User: The target is phosphoribosylformylglycinamidine synthase subunit PurS: MYLVKVYVTYKESVLDPQGEAVKGAVHRLGYQNVSEIRIGKYFEIKVTDSNKESVAAEIEEVCDKLLANVNMETYRYEIIEMEDKEQ

The starting antibody Fv, numbered sequentially along each chain, is: VH: QVQLVQSGAEVKKPGSSVKVSCKASGYSSSHLRISWVRQAPGQGLEYLGIIRSAADETNYNEKFKGRVTITADKSTSTAYMELSSLRSEDTAVYYCARFAFRAIPDVEGEFVWGQGTMVTVSS VL: DVVMTQSPLSLPVTLGQPASISCRSSQSLVDPFGVTLLYWFQQRPGQSPRRLIYEVSKRFSGVPDRFSGSGSGTDFTLKISRVEAEDVGVYYCMQLLDDSLTFGQGTKLEIK

Advisor: All structures and binding outcomes here are in silico predictions, not measurements.

User: What happens with heavy S28G + heavy I104P + light F33K?

Advisor: Heavy Ser28 grazes target Glu53 and Ala57, heavy Ile104 rests on target Tyr77 and Ile79, and light Phe33 covers target strand residues Tyr7, Thr9, Thr74, Tyr75 and Arg76. The mutant greatly underperforms in silico, so the start remains the template. It cannot be placed reliably on the target. Lysine beside target Arg76 or a proline-distorted loop could be responsible.

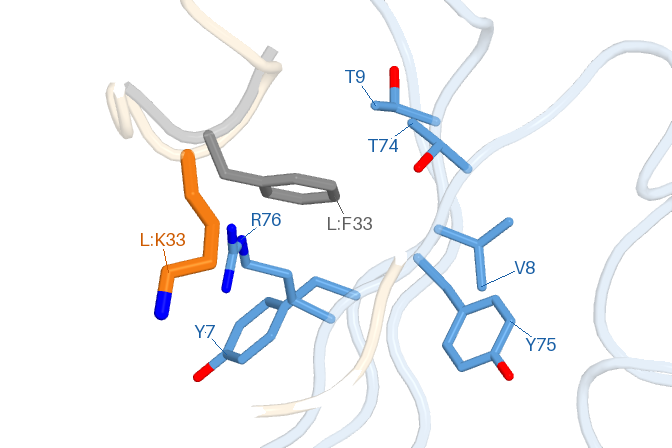
Light F33K is overlaid on the earlier pose near target Tyr7 and Arg76, with the old side chain gray, the new orange and target residues blue. The close-ups each come from a single predicted structure, whose polar contacts are dashed; a bond that most other predictions lack is treated as absent in the text.

User: And heavy F101L?

Advisor: Heavy Phe101, in CDR-H3, has no lasting target contact. Leucine brings a predicted gain, and this mutant becomes the template. It makes no lasting contact either, so the contacts leave the gain unexplained.

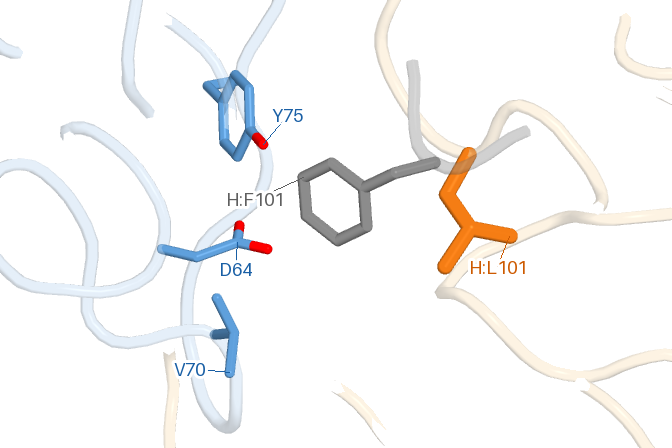
Heavy F101L is shown with target Asp64, Val70 and Tyr75.

User: What about heavy A54V + heavy E57I + light F33L?

Advisor: In CDR-H2, heavy Ala54 meets target helix residues Glu61 and Lys65, while heavy Glu57 touches target Val70 and hydrogen-bonds to Asn71. Light Phe33 covers the strands. The mutant is far inferior by the score. Valine keeps alanine's contacts, isoleucine loses the hydrogen bond, and leucine reaches only target Tyr7 and Arg76. Reduced strand coverage probably contributes.

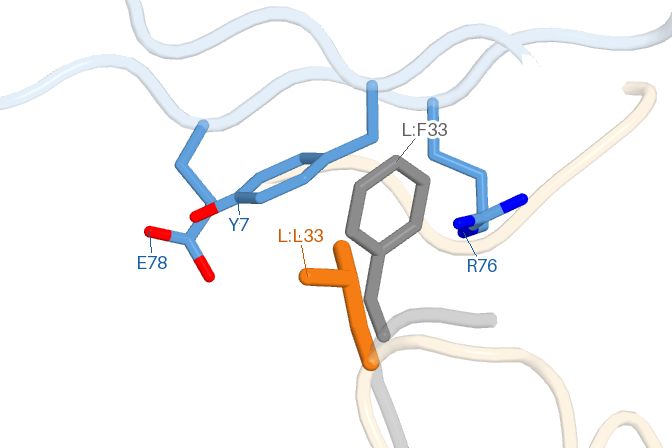
Light F33L appears near target Tyr7, Arg76 and Glu78, with the old binder overlaid on the new pose.

User: How does light P32F + D99I fare?

Advisor: Light Pro32 nestles against target Thr9, Lys11, Glu12 and Thr74, and light Asp99 forms a salt bridge with target Lys11. The predicted loss is large, and the template stays. No dependable pose emerges. Phenylalanine may crowd proline's niche, and isoleucine cannot pair with a charge.

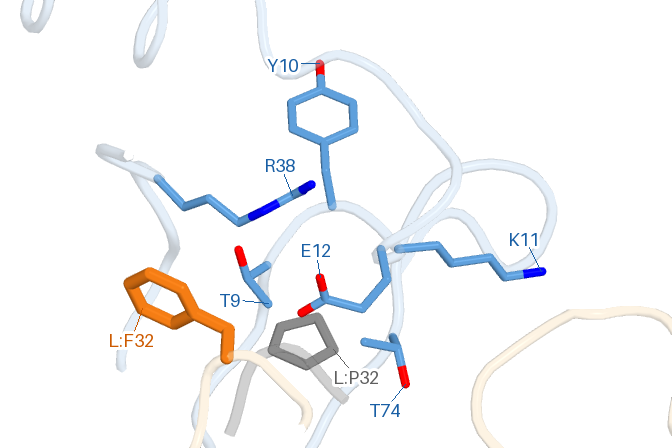
Light P32F is shown with target Thr9, Lys11, Glu12 and Thr74.

User: And heavy E57F + R102N + P105D?

Advisor: Heavy Glu57 contacts target Val70 and Asn71, heavy Arg102 leans on target Tyr75, and heavy Pro105 has no regular partner. This mutant outperforms the template in silico and replaces it. Heavy Phe57 lies against target Val70 and Asn71. Heavy Asn102 touches target Tyr75 and Tyr77, hydrogen-bonding to the former's backbone and pairing backbone to backbone with the latter. Heavy Asp105 brushes target Arg76. Closer pairing with the strand plausibly helps, though no change is isolated.

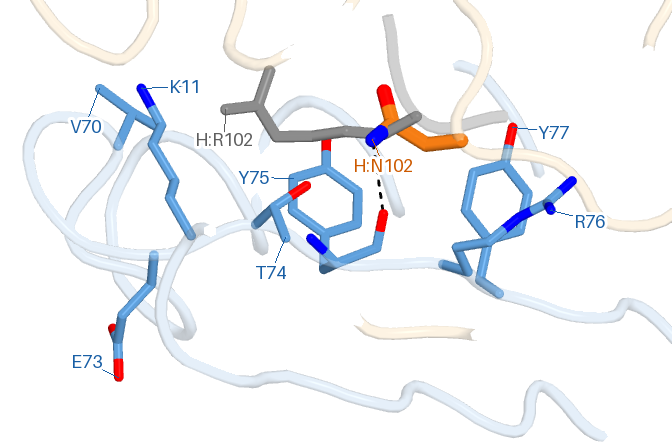
Heavy R102N is shown with target Tyr75, Arg76 and Tyr77.

User: What does heavy S29I + A54H do?

Advisor: Heavy Ser29 skims target Ala57 and Glu61, and heavy Ala54 sits against target Glu61 and Lys65. The result is a predicted loss. Isoleucine has no stable contact, while histidine meets target Glu61 and Asp64. Heavy His31 and Arg33 lose contacts with target Asp64, suggesting that added bulk unsettles the fit along the helix.

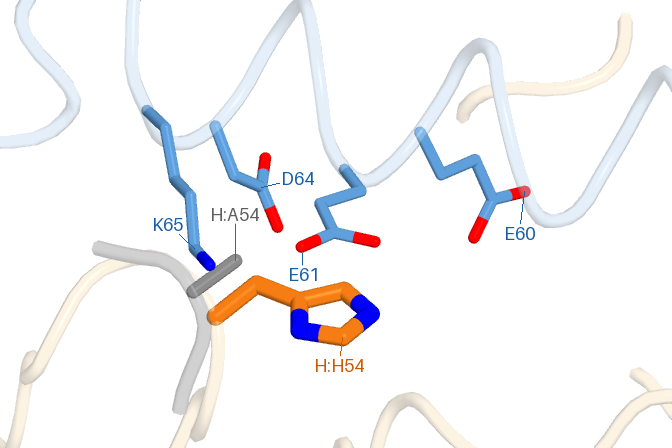
Heavy A54H appears with target Glu61, Asp64 and Lys65.

User: And heavy R33H + D106I?

Advisor: Heavy Arg33 forms a salt bridge with target Asp64 and a hydrogen bond with Tyr75, while heavy Asp106 pairs with target Lys52. The mutant is about level by the score, so the template stays. Neither new residue holds a target contact, suggesting that these bonds add little net benefit.

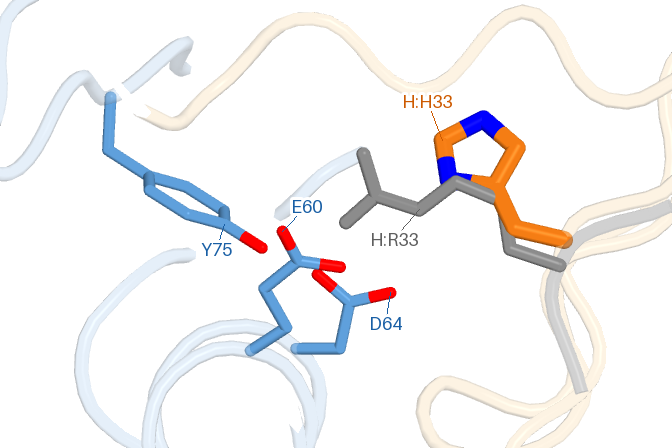
Heavy R33H is shown with target Glu60, Asp64 and Tyr75.

User: What about heavy S29T + light F33M + light D98S?

Advisor: Heavy Ser29 skims the helix, light Phe33 spans the strands, and light Asp98 touches target Lys11 and hydrogen-bonds to Ser13. The mutant underperforms in silico. Threonine gains a hydrogen bond to target Glu61, but methionine retains only target Tyr7 and Arg76, and serine lets go of the target loop. The light-chain losses probably outweigh the new bond.

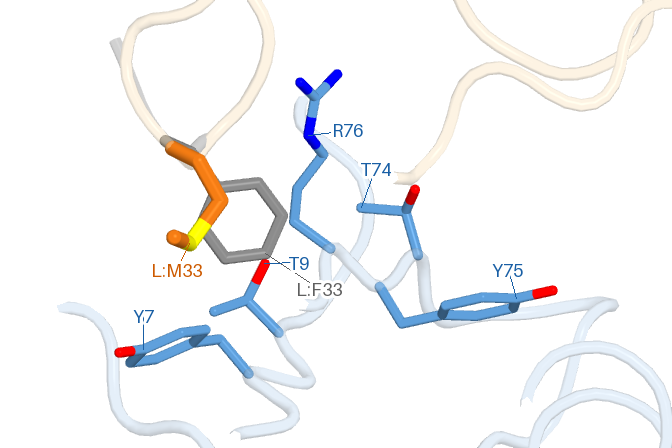
Light F33M appears with target Tyr7, Thr9 and Arg76.

User: And heavy S29R + heavy A55G + light F33Y?

Advisor: Heavy Ser29 grazes the helix, heavy Ala55 rests on target Asp64 and Val70, and light Phe33 covers the strands. This mutant is inferior by the score. Tyrosine preserves the ring's contacts and adds hydrogen bonds to the target backbone, but arginine finds no partner, glycine only brushes the helix, and heavy His31 loses its hydrogen bond to target Asp64. The cost may lie on the helix side, so tyrosine's own effect is unresolved.

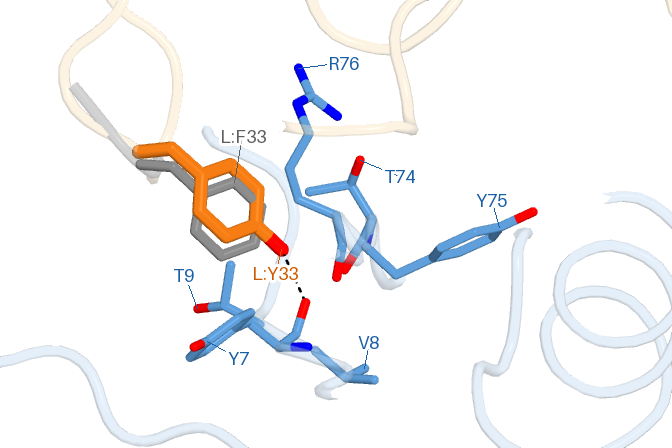
Light F33Y is shown with target Tyr7, Thr74 and Arg76.

User: How does heavy A100H + light F33T compare?

Advisor: Heavy Ala100 just reaches target Glu60, while light Phe33 lies across the strands. There is a large predicted loss. Histidine hydrogen-bonds to target Glu60, but threonine touches only target Tyr7 and Arg76, and light Pro32 slips off target Lys11 and Thr74. Threonine seems too small for this surface, although histidine may share the blame.

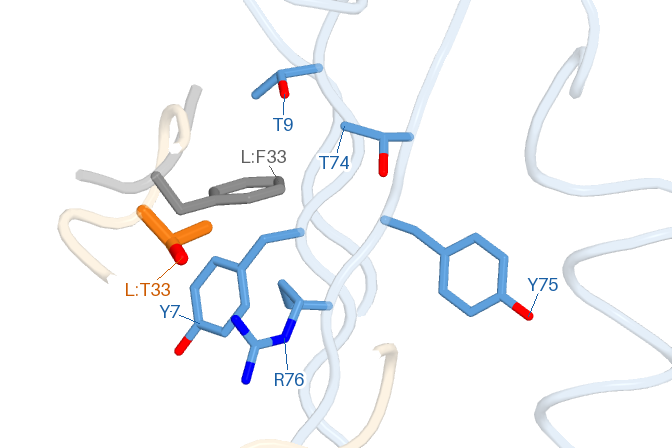
Light F33T appears with target Tyr7, Thr74 and Arg76.

User: And heavy F57P?

Advisor: Heavy Phe57 lies against target loop residues Val70 and Asn71. Proline underperforms in silico. It loses both contacts, and heavy His31 and Ala54 lose some helix packing. Proline probably lacks the reach and may also reshape CDR-H2.

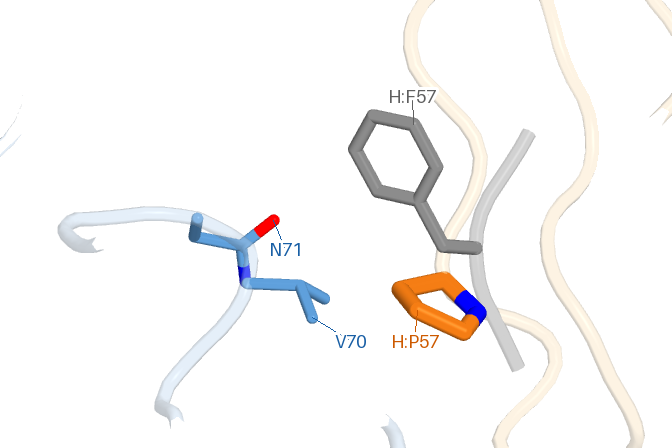
Heavy F57P is shown with target Val70 and Asn71.

User: What happens with heavy L101P + D106E?

Advisor: Heavy Leu101 grazes target Arg76, and heavy Asp106 forms a salt bridge with target Lys52. The mutant is superior by the score and becomes the template. The new residues only brush those same partners, but heavy Val107 now settles against target Glu53 and Ala56. The pair may favor a better-fitting CDR-H3 shape.

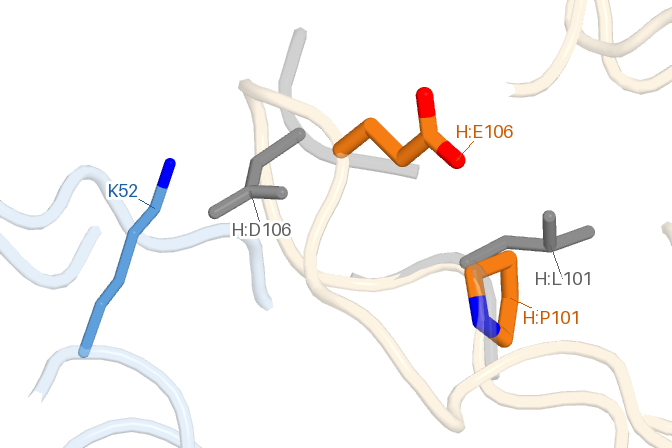
Heavy L101P + D106E is shown with target Lys52.

User: And heavy E106Y?

Advisor: Heavy Glu106 lightly touches target Lys52. The prediction is essentially unchanged, and the template keeps glutamate. Tyrosine makes the same glancing contact, so charge here appears to matter little.

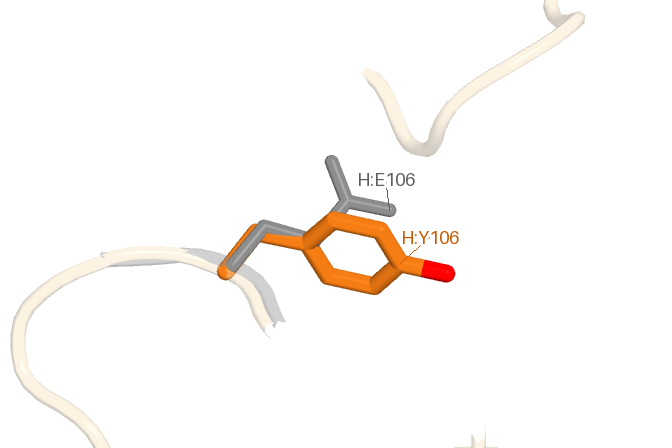
Heavy E106Y is shown, with no target residue near enough to draw.

User: What about heavy A54Y + light F33M?

Advisor: Heavy Ala54 contacts target Glu61, and light Phe33's footprint now includes target Val8. The pair gives a predicted loss. Tyrosine adds contact with target Lys65, while methionine gives up target Val8 and Thr74. A flexible chain probably covers the strands less well than a ring, though bulk at heavy position 54 could also cost.

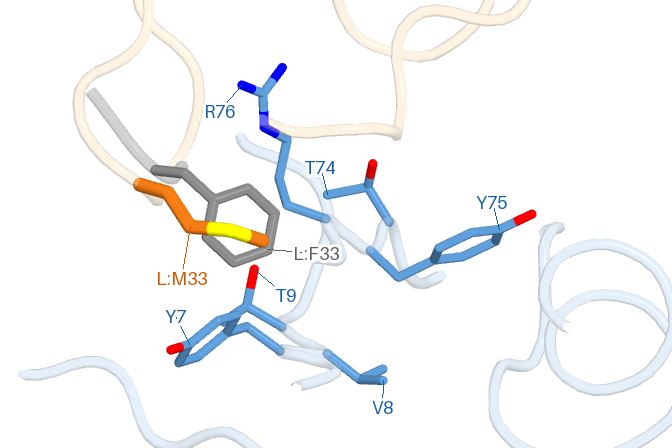
Light F33M appears with target Tyr7, Val8, Thr74 and Arg76.

User: And heavy S28N + light F33D?

Advisor: Heavy Ser28 skims target Glu53, Ser54 and Ala57, and light Phe33 spans both strands. The mutant is far inferior by the score. Asparagine hydrogen-bonds to target Ser54, but aspartate touches only target Arg76. An opposite charge beside that arginine apparently cannot replace broad packing.

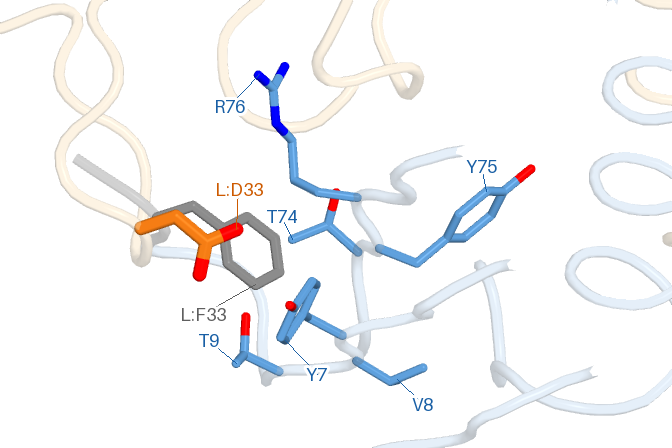
Light F33D is shown with target Tyr7, Thr9 and Arg76.

User: How does heavy Y27M fare?

Advisor: Heavy Tyr27 rests on target Ala57. The mutant performs comparably in silico, and the template stays. Methionine loses that contact, which therefore seems dispensable.

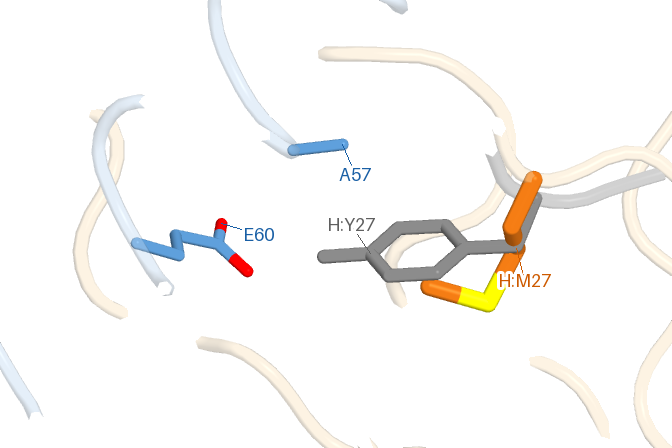
Heavy Y27M appears with target Ala57 and Glu60.

User: Which design comes out best, and what does this target want?

Advisor: The best carries heavy E57F + F101P + R102N + P105D + D106E and far outperforms the start in silico, with a confidently predicted interface. Its sequence is: VH: QVQLVQSGAEVKKPGSSVKVSCKASGYSSSHLRISWVRQAPGQGLEYLGIIRSAADFTNYNEKFKGRVTITADKSTSTAYMELSSLRSEDTAVYYCARFAPNAIDEVEGEFVWGQGTMVTVSS VL: DVVMTQSPLSLPVTLGQPASISCRSSQSLVDPFGVTLLYWFQQRPGQSPRRLIYEVSKRFSGVPDRFSGSGSGTDFTLKISRVEAEDVGVYYCMQLLDDSLTFGQGTKLEIK

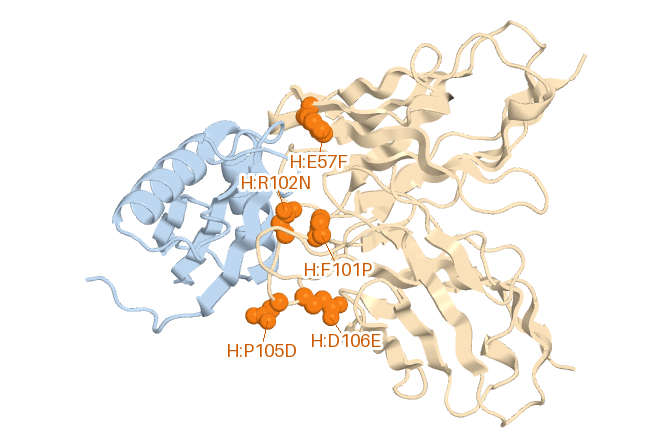
The final complex shows the target in pale blue and the binder in pale orange, with side chains differing from the start as orange spheres.

On the target's strands, the predictions favor an aromatic ring at light position 33, beside a compact light Pro32. Every mutant replacing light Phe33 underperforms, though each has other changes too. They also favor a CDR-H3 with heavy Pro101, in which heavy Asn102 and Ile104 pair with the backbone of target Tyr77.

At the target's loops, they favor heavy Phe57 against target Val70 and Asn71, and acidic light Asp98 and Asp99 near target Lys11 and Ser13. Along the helix, small heavy Ala54 and Ala55 fit, with heavy His31 hydrogen-bonding to target Asp64. Heavy positions 27, 33 and 106 appear tolerant.

The predictions argue against nonaromatic residues at light position 33, proline at heavy position 57 and, less certainly, bulk at heavy position 54 or light position 32. They do not reward trading broad strand packing for an extra hydrogen bond elsewhere.